Recognition of a CdiI immunity protein by an antibody Fv

The target was a CdiI immunity protein domain-containing protein from Erwiniaceae, possibly represented here by a single domain. Its site was a largely helical surface with adjoining loops, where hydrophobic side chains lay among polar and charged ones.

Target sequence: MDTDTSKPCEPDTVIIINFGQDCDLIDEDCDFSTLLYDYLKTATPFSLRQLLANLNEIENQDDGYEVILARYNGEFTPCRWDMTPSEWVSTVRALTVEYLISNGHSANFSEF

Starting Fv: VH: EVQLLESGGGLVQPGGSLRLSCAASGFTSGEYFESWVRQAPGKGLEWVSAIFDNGKLTYYADSVKGRFTISRDNSKNTLYLQMNSLRAEDTAVYYCARNEIETSSAFQLWGRGTLVTVSS VL: QSVLTQPPSVSAAPGQKVTISCSGSSSNIGNGLVSWYQQLPGTAPKLLIYDNNKRPSGIPDRFSGSKSGTSATLGITGLQTGDEADYYCGTRVFTDFSTVFGGGTKLTVL

The two are predicted to dock like this:
């Protein structure tokens, strides 16, 4: 993942739509798990593995959290859920893995 | 191998408070949820609460919401359950249990349990 | 009572086969993976089956699991007196990340 927003990536939807300013249109209380589940239940296993690849890249780069903050220019606001950027990324990745496995799908993202 | 050990159970009057601890020993390389699961005498298992290993995502059964608080102290590798406004129906053996996320949502690890008795 | 329904008891002779059913709904078993736990008298639960039909290391292959629709089944063949225990099914509910259990089944080996 990089800062160039003209090249879409899978975190764009999750961050801007599900965890964006209008998240109360998805869940009145903007509950973290409810917002994430709304995304997970409509995404394909392929898209979810792509999300995992993007999040893994963020977690393994020295400046990965600076990249995610720069790409979304203030729309990425994990402090709204009392999380740091790294806590948000690790939480979303973990819940996405558990969702894929629990629905009988592979969480392997090596194809990306 | 990781082992879980609960402590802090005992006898308490209705309306009282108690804090349970679950100490984990051993190394965990992956991410996990930890839960409290209770079992009233002669009854079945009831899930009570869960927390993600970073302490930032918590869940509660409706029967305990507003009365119980789950937390972790990662410097001590210890899970807690603060139980307030205790009722007779909270009498149970309380187990801590863990699911390692990349393995399964099923509970792979269980402690030995600690008994909480709420009685006048 | 319990969210998942299990028979309260089952029994069979040593060497025989027994099955234990677990019935739920589309909101739990239908959208999730089933686990089974063995609780020997006076002990903590132990994971027997995860992800419907997988065995952890150390669980013999005479324990098996299956899921169909909103129901699951634990199968135990070659019954031994040491199998006498309570058995619980469980599943993660992904709308709120809770876990629900069956009421438990007491297995008696006669």
């Amino acid at each position: 993942m990089d800062t160039d927003t003209s090249k879409p990536c899978e975190p764009d939807t999750v961050i801007i739509i599900n965890f964006g300013q209008d998240c109360d249109l998805i869940d009145e209380d903007c509950d973290f798990s409810t917002l994430l589940y709304d995304y997970l239940k409509t995404a394909t296993p392929f898209s979810l593995r792509q999300l995992l690849a993007n999040l893994n890249e963020i977690e393994n780069q020295d400046d990965g959290y600076e990249v995610i903050l720069a790409r979304y220019n203030g729309e990425f606001t994990p402090c709204r859920w009392d999380m740091t950027p790294s806590e948000w990324v690790s939480t979303v990745r973990a819940l996405t893995v558990e969702y894929l496995i629990s629905n009988g799908h592979s969480a392997n993202f090596s194809e990306f | 191998e990781v082992q879980l050990l609960e402590s802090g159970g005992g006898l308490v009057q209705p309306g009282g408070s108690l804090r349970l601890s679950c100490a984990a020993s051993g190394f965990t390389s992956g991410e996990y949820f930890e839960s409290w699961v209770r079992q009233a005498p002669g009854k079945g298992l009831e899930w009570v609460s869960a927390i993600f290993d970073n302490g930032k995502l918590t869940y509660y059964a409706d029967s305990v919401k507003g009365r119980f608080t789950i937390s972790r102290d990662n410097s001590k590798n210890t899970l807690y359950l603060q139980m307030n406004s205790l009722r007779a129906e909270d009498t149970a053996v309380y187990y801590c249990a863990r699911n390692e996320i990349e393995t399964s949502s099923a509970f792979q690890l269980w402690g030995r349990g600690t008994l909480v008795t709420v009685s006048s | 009572q319990s969210v998942l329904t299990q028979p309260p008891s089952v029994s069979a002779a040593p060497g025989q086969k027994v099955t234990i059913s677990c019935s739920g709904s589309s909101s739990n078993i239908g959208n999730g993976l089933v686990s089974w736990y063995q609780q020997l008298p006076g002990t903590a639960p132990k994971l027997l089956i995860y992800d419907n039909n997988k065995r952890p290391s150390g669980i013999p292959d005479r324990f098996s699991g299956s899921k169909s629709g909103t129901s699951a089944t634990l199968g135990i063949t070659g019954l031994q007196t040491g199998d006498e225990a309570d058995y619980y099914c469980g599943t993660r509910v992904f709308t709120d990340f809770s876990t629900v259990f069956g009421g438990g089944t007491k297995l008696t080996v006669l």

All structures and all shifts in binding were computational predictions, and none was checked by experiment. Antibody residues are marked HC (heavy chain) or LC (light chain) and numbered sequentially along each chain; unmarked residues belong to the target. Each mutant was built on and compared with the incumbent, the best design up to that point.

The first mutant had leucine in place of HC Lys56 and phenylalanine in place of LC Gly32. The lysine, in CDR-H2, had formed salt bridges with Asp82 and Glu87, hydrogen-bonded to the Asp82 backbone and lain against Met83 and Glu87; the glycine had grazed Ser102. The pair was predicted to be tolerated, without gain, and the incumbent stayed. Leucine kept only the packing, while phenylalanine reached Asn103, perhaps offsetting the lost polar bonds.

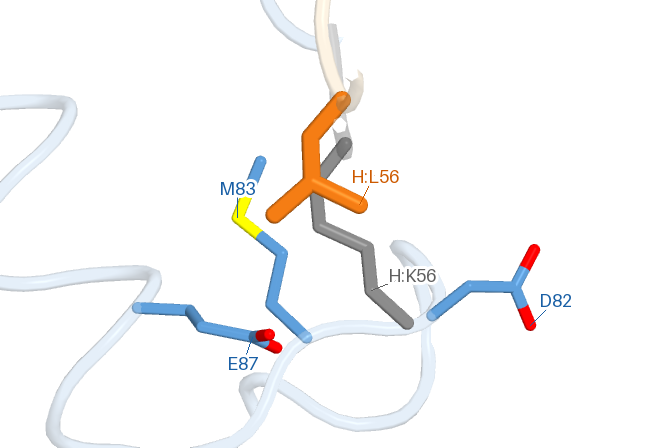
Leucine in place of HC Lys56 beside Asp82, Met83 and Glu87, with the old side chain gray, the new one orange and target residues blue. Each close-up shows one of several predicted models, with close polar atoms joined by dashes; the text follows the consensus of the predictions, so the two can differ.

Next came isoleucine in place of HC Phe33, which had rested on Leu95 and Glu98, and phenylalanine in place of HC Asn54, a hydrogen-bond partner of Thr91. Computed binding went down. Isoleucine missed Leu95, and the new ring met Ser90 but could not form the hydrogen bond. Either loss may have mattered.

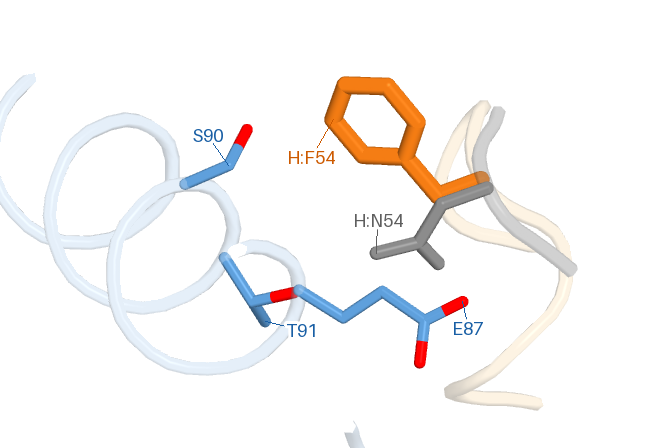
Phenylalanine in place of HC Asn54, with Glu87, Ser90 and Thr91.

The third mutant carried valine in place of HC Ile101 and leucine in place of LC Phe94. In CDR-H3 the isoleucine had covered Ala94, Val97 and Glu98; in CDR-L3 the phenylalanine had touched Tyr37, Glu98 and Ser102. Predicted affinity increased greatly, and this became the incumbent. Valine preserved the same contacts, and leucine settled against Tyr99 and Ser102. The smaller side chains may have improved the overall fit, since HC Asn54 gained a hydrogen bond to the Glu87 backbone and HC Leu57 reached Thr91.

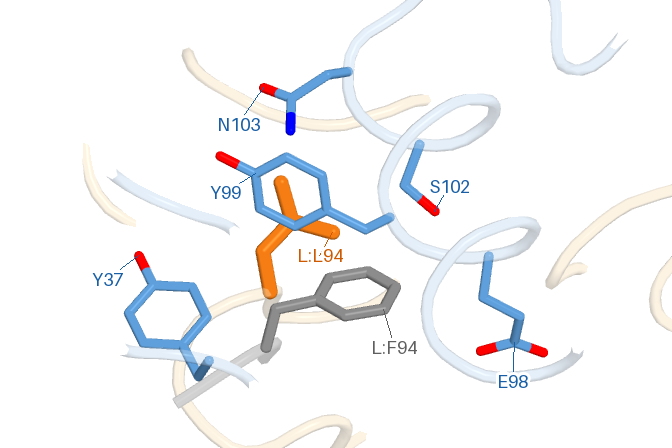
Leucine in place of LC Phe94, with Tyr37, Glu98, Tyr99, Ser102 and Asn103.

Glutamine in place of HC Asn54, by then bonded to both Glu87 and Thr91, was combined with valine in place of the peripheral LC Gly32. Computed binding fell sharply. Valine packed against Ser102, but glutamine found no stable partner, suggesting that an amide one carbon longer no longer fitted.

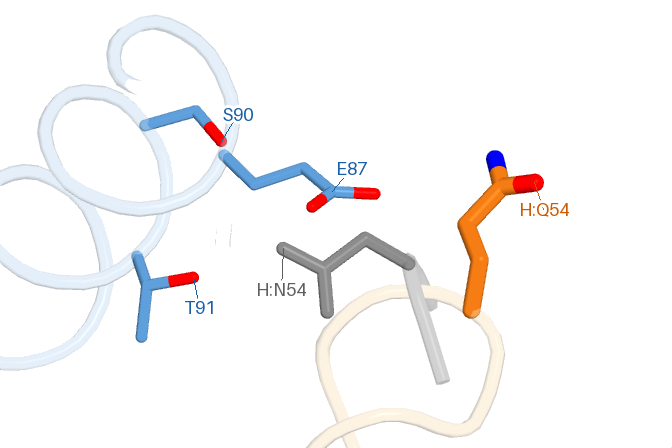
Glutamine in place of HC Asn54, with Glu87, Ser90 and Thr91.

Two changes in CDR-H2 followed: leucine in place of HC Phe52, which had spanned Ser90, Thr91 and Ala94, and proline in place of HC Leu57, which had contacted Phe32, Thr91 and Leu95. They were predicted to be severely damaging. Leucine lost Ser90 and proline retained only Thr91, probably leaving the hydrophobic patch poorly covered.

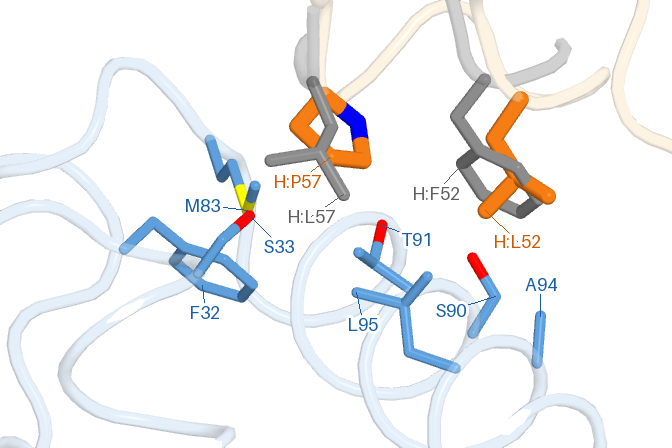
Leucine in place of HC Phe52 and proline in place of HC Leu57, near Phe32, Ser90, Thr91, Ala94 and Leu95.

The sixth mutant put alanine in place of the salt-bridging HC Lys56 and lysine in place of LC Thr95, a neighbor of Tyr37. Predicted affinity decreased steeply. Both new residues kept the packing contacts, but the bonds to Asp82 and Glu87 vanished. Alanine, with less surface than leucine, may have compensated less, although the added lysine could also have been costly.

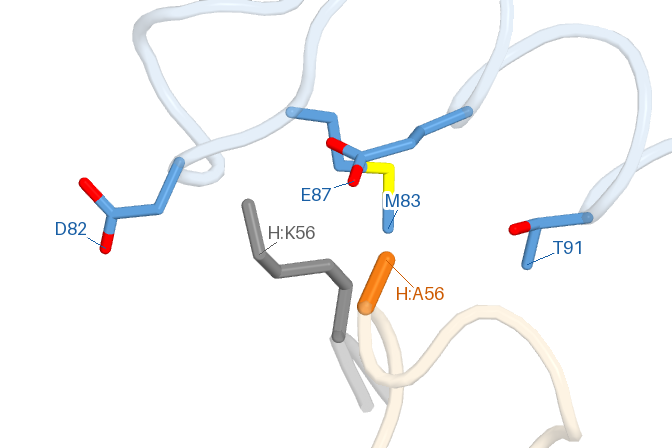
Alanine in place of HC Lys56, with Asp82, Met83, Glu87 and Thr91.

Leucine in place of HC Phe33, the CDR-H1 ring over Leu95 and Glu98, was paired with threonine in place of LC Gly32, beside Ser102. Computed binding went far down. Threonine remained marginal, leucine made no lasting contact, and nearby HC Phe52 slipped off Ser90 and Thr91. The ring had perhaps supported its neighbor as well as touching the target.

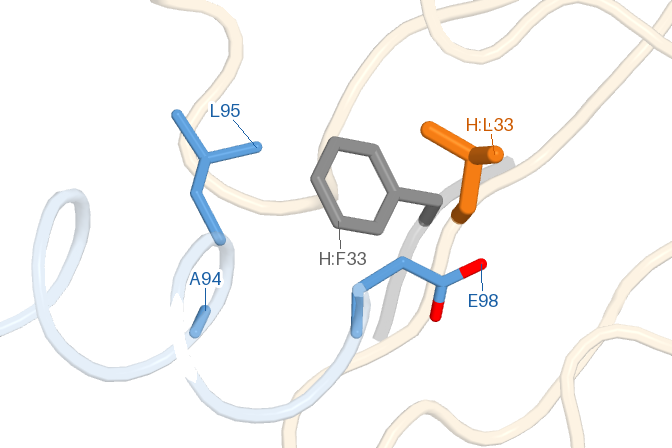
Leucine in place of HC Phe33, with Ala94, Leu95 and Glu98.

Another mutant had arginine in place of the same HC Phe33 and leucine in place of HC Glu102, which had only brushed Val97 and Ile101. A large decrease in affinity was predicted. Arginine formed a salt bridge with Glu98 and leucine packed on Val97, yet HC Phe52 again left Ser90 and Thr91. Complementary charge apparently could not substitute for the ring's shape.

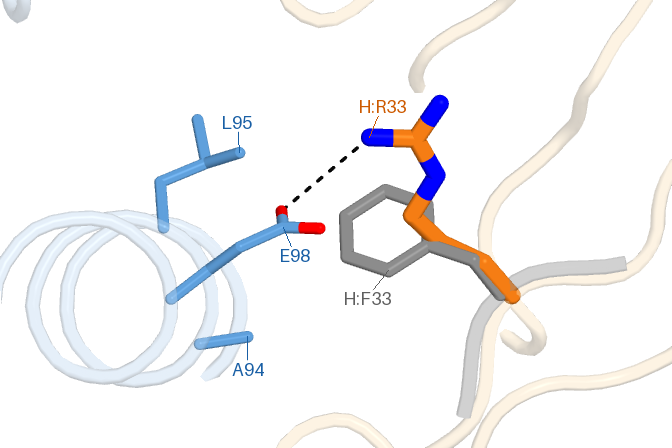
Arginine in place of HC Phe33, with Ala94, Leu95 and Glu98.

The ninth mutant had threonine in place of HC Glu31 and asparagine in place of LC Gly32, at the rim by Ser102. The glutamate had paired with Arg93 while lying near the like-charged Glu59. Predicted affinity decreased. Neither new residue engaged the target firmly, and losing the salt bridge probably outweighed any relief of repulsion.

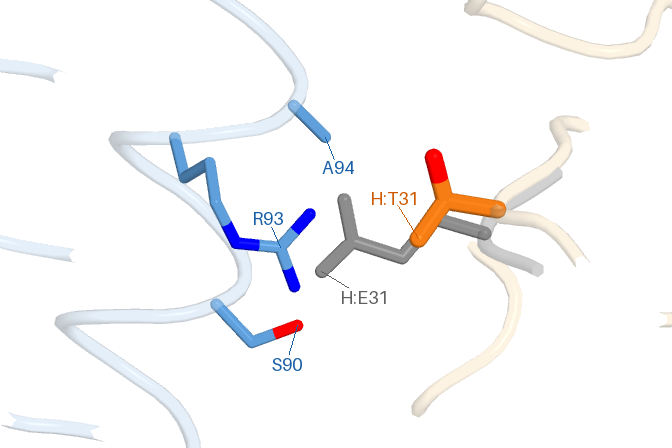
Threonine in place of HC Glu31, with Ser90, Arg93 and Ala94.

Leucine in place of HC Asn54, the partner of Glu87 and Thr91, came next, with arginine in place of LC Gly32. This combination was predicted to be very damaging. Arginine scarcely reached Ser102, and leucine, though close to asparagine in size, lost hold of the target. The position seemed to need a short polar side chain.

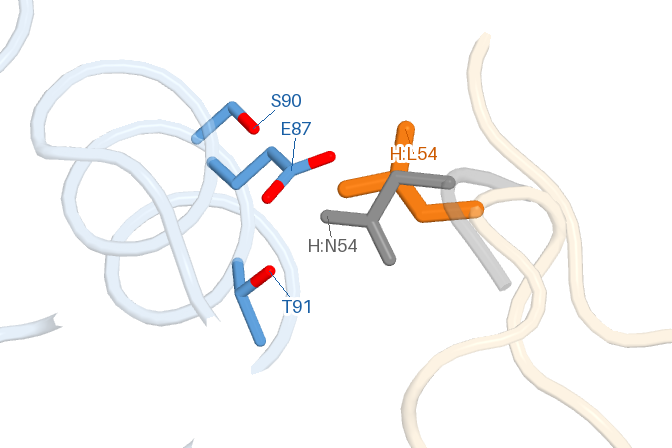
Leucine in place of HC Asn54, with Glu87, Ser90 and Thr91.

The eleventh mutant carried tyrosine in place of both HC Leu57, which had sat on Phe32, Thr91 and Leu95, and LC Asp51, a CDR-L2 residue just touching Ile101. Computed binding dropped heavily, and the Fv docked differently. HC Tyr57 moved to Asn103 and Gly104, while LC Tyr51 took over the vacated patch and hydrogen-bonded to Ser33. The added bulk may have been incompatible with the original orientation.

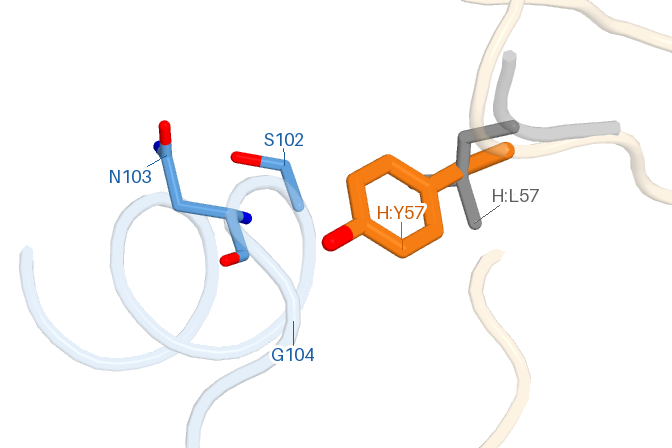
Tyrosine in place of HC Leu57, with Ser102, Asn103 and Gly104, the incumbent being superposed on the mutant's pose.

Aspartate in place of HC Glu31, which had lain between Arg93 and Glu59, was joined by tryptophan in place of HC Glu102, loosely adjacent to Val97 and Ile101. The pair was predicted to be advantageous and was carried forward. The shorter acid kept the Arg93 salt bridge, touched Ala94 and no longer crowded Glu59. Tryptophan spread over Arg93, Val97, Ala107 and Phe109. Reduced repulsion and added burial were both plausible contributors.

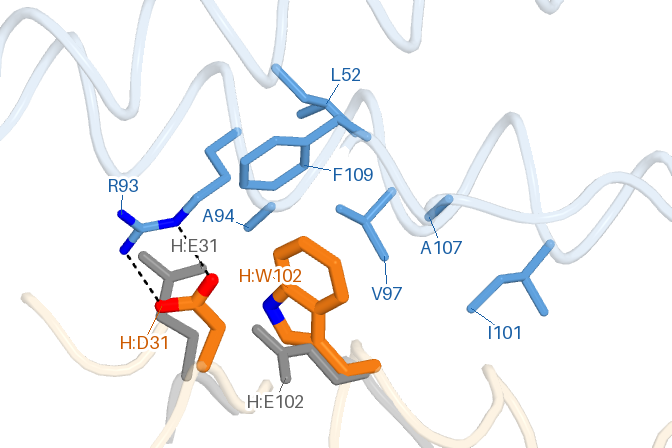
Tryptophan in place of HC Glu102 and aspartate in place of HC Glu31, near Arg93, Ala94, Val97, Ile101, Ala107 and Phe109.

The following mutant had tyrosine in place of HC Asn99, hydrogen-bonded to Glu98, and serine in place of LC Asn31, on the fringe of Ser102 and Asn103. Computed binding went up, making this the incumbent. Serine stayed peripheral, whereas tyrosine both bonded to Glu98 and packed against it. HC Ser105 gained a hydrogen bond to the same glutamate, whose fuller enclosure probably helped.

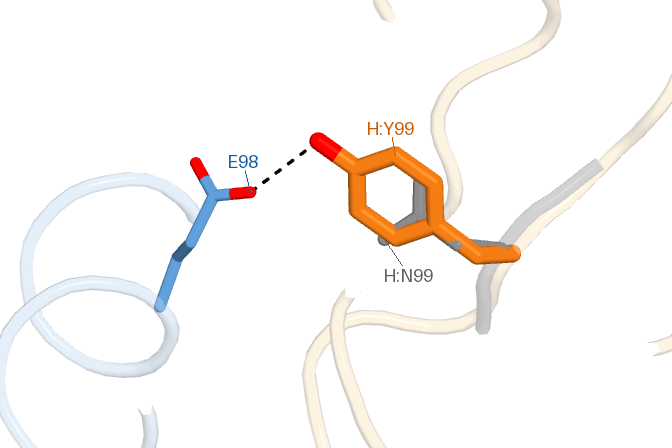
Tyrosine in place of HC Asn99, with Glu98.

Aspartate in place of that HC Tyr99 was then combined with isoleucine in place of LC Phe97, which had lain along Ser33, Thr34 and Tyr37. Predicted affinity decreased. Aspartate set a negative charge beside Glu98, the HC Ser105 bond disappeared, and isoleucine touched only Leu95. Repulsion and lost packing may each have played a part.

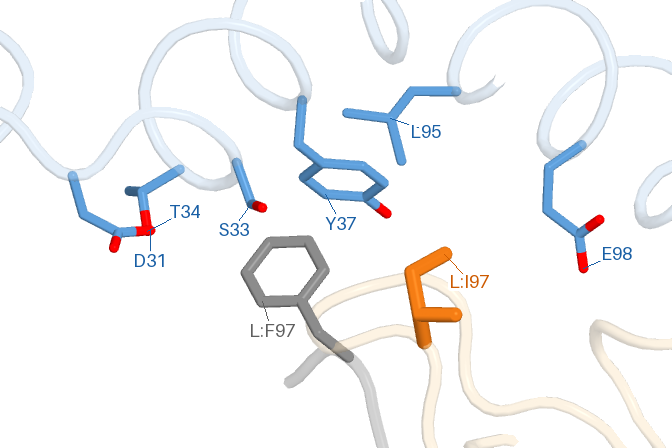
Isoleucine in place of LC Phe97, with Ser33, Thr34, Tyr37 and Leu95.

The fifteenth mutant had histidine in place of HC Lys56, the link to Asp82 and Glu87, and glutamate in place of LC Leu33, which had leaned on Ser102. Computed binding went down markedly. No reliable pose emerged, so contacts could not explain the result.

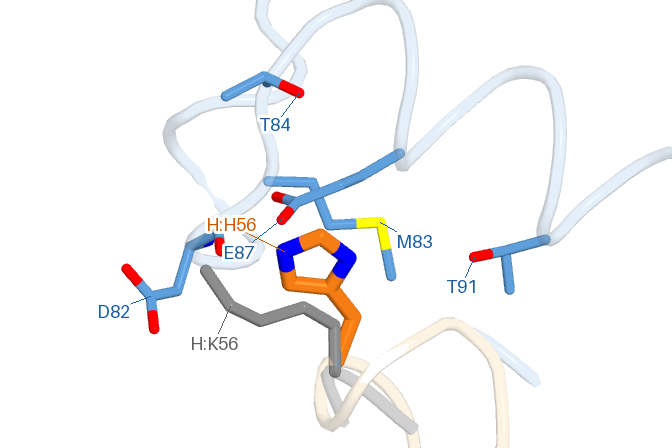
Histidine in place of HC Lys56, near Asp82, Met83 and Glu87, with the mutant superposed on the incumbent's pose.

Asparagine in place of HC Lys56, still bridging Asp82 and Glu87, was paired with glutamate in place of HC Trp102, which had covered Arg93, Val97, Ala107 and Phe109. The predicted damage was severe. Asparagine touched only Met83 and glutamate hardly met the target, so the loss probably reflected the weakening of two separate anchors.

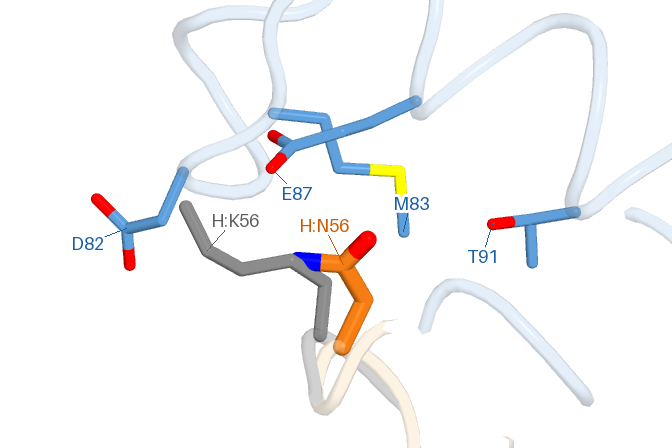
Asparagine in place of HC Lys56, with Asp82, Met83, Glu87 and Thr91.

The best design overall was the thirteenth mutant, with a confidently modelled interface and predicted binding far above that of the start. It had accumulated HC Asp31, HC Tyr99, HC Val101, HC Trp102, LC Ser31 and LC Leu94.

Final Fv: VH: EVQLLESGGGLVQPGGSLRLSCAASGFTSGDYFESWVRQAPGKGLEWVSAIFDNGKLTYYADSVKGRFTISRDNSKNTLYLQMNSLRAEDTAVYYCARYEVWTSSAFQLWGRGTLVTVSS VL: QSVLTQPPSVSAAPGQKVTISCSGSSSNIGSGLVSWYQQLPGTAPKLLIYDNNKRPSGIPDRFSGSKSGTSATLGITGLQTGDEADYYCGTRVLTDFSTVFGGGTKLTVL

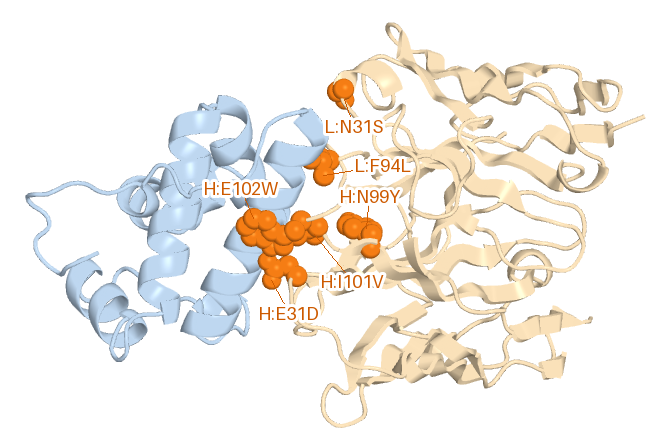
The whole final complex, with the target pale blue, the Fv pale orange and the side chains that differ from the start as orange spheres.

Because changes came in pairs, preferences at single positions remained inferences. The predictions favored hydrophobic cover of the helix from Ser90 to Glu98, supplied by HC Phe33, HC Phe52, HC Leu57 and HC Val101, with HC Trp102 extending toward Phe109. On the light-chain side they favored LC Leu94 against Tyr99 and LC Phe97 against Tyr37. The preferred polar partners were HC Asp31 for Arg93, HC Asn54 for Thr91 and the Glu87 backbone, and HC Lys56 for Asp82 and Glu87, although leucine there was tolerated in one pairing. Glu98 appeared best served by HC Tyr99, HC Ser105 and a salt bridge from LC Arg92. The predictions disfavored mutants that removed the HC Phe33 ring, replaced HC Asn54 with a longer or nonpolar residue, put proline or tyrosine in place of HC Leu57, or set an acid beside Glu98.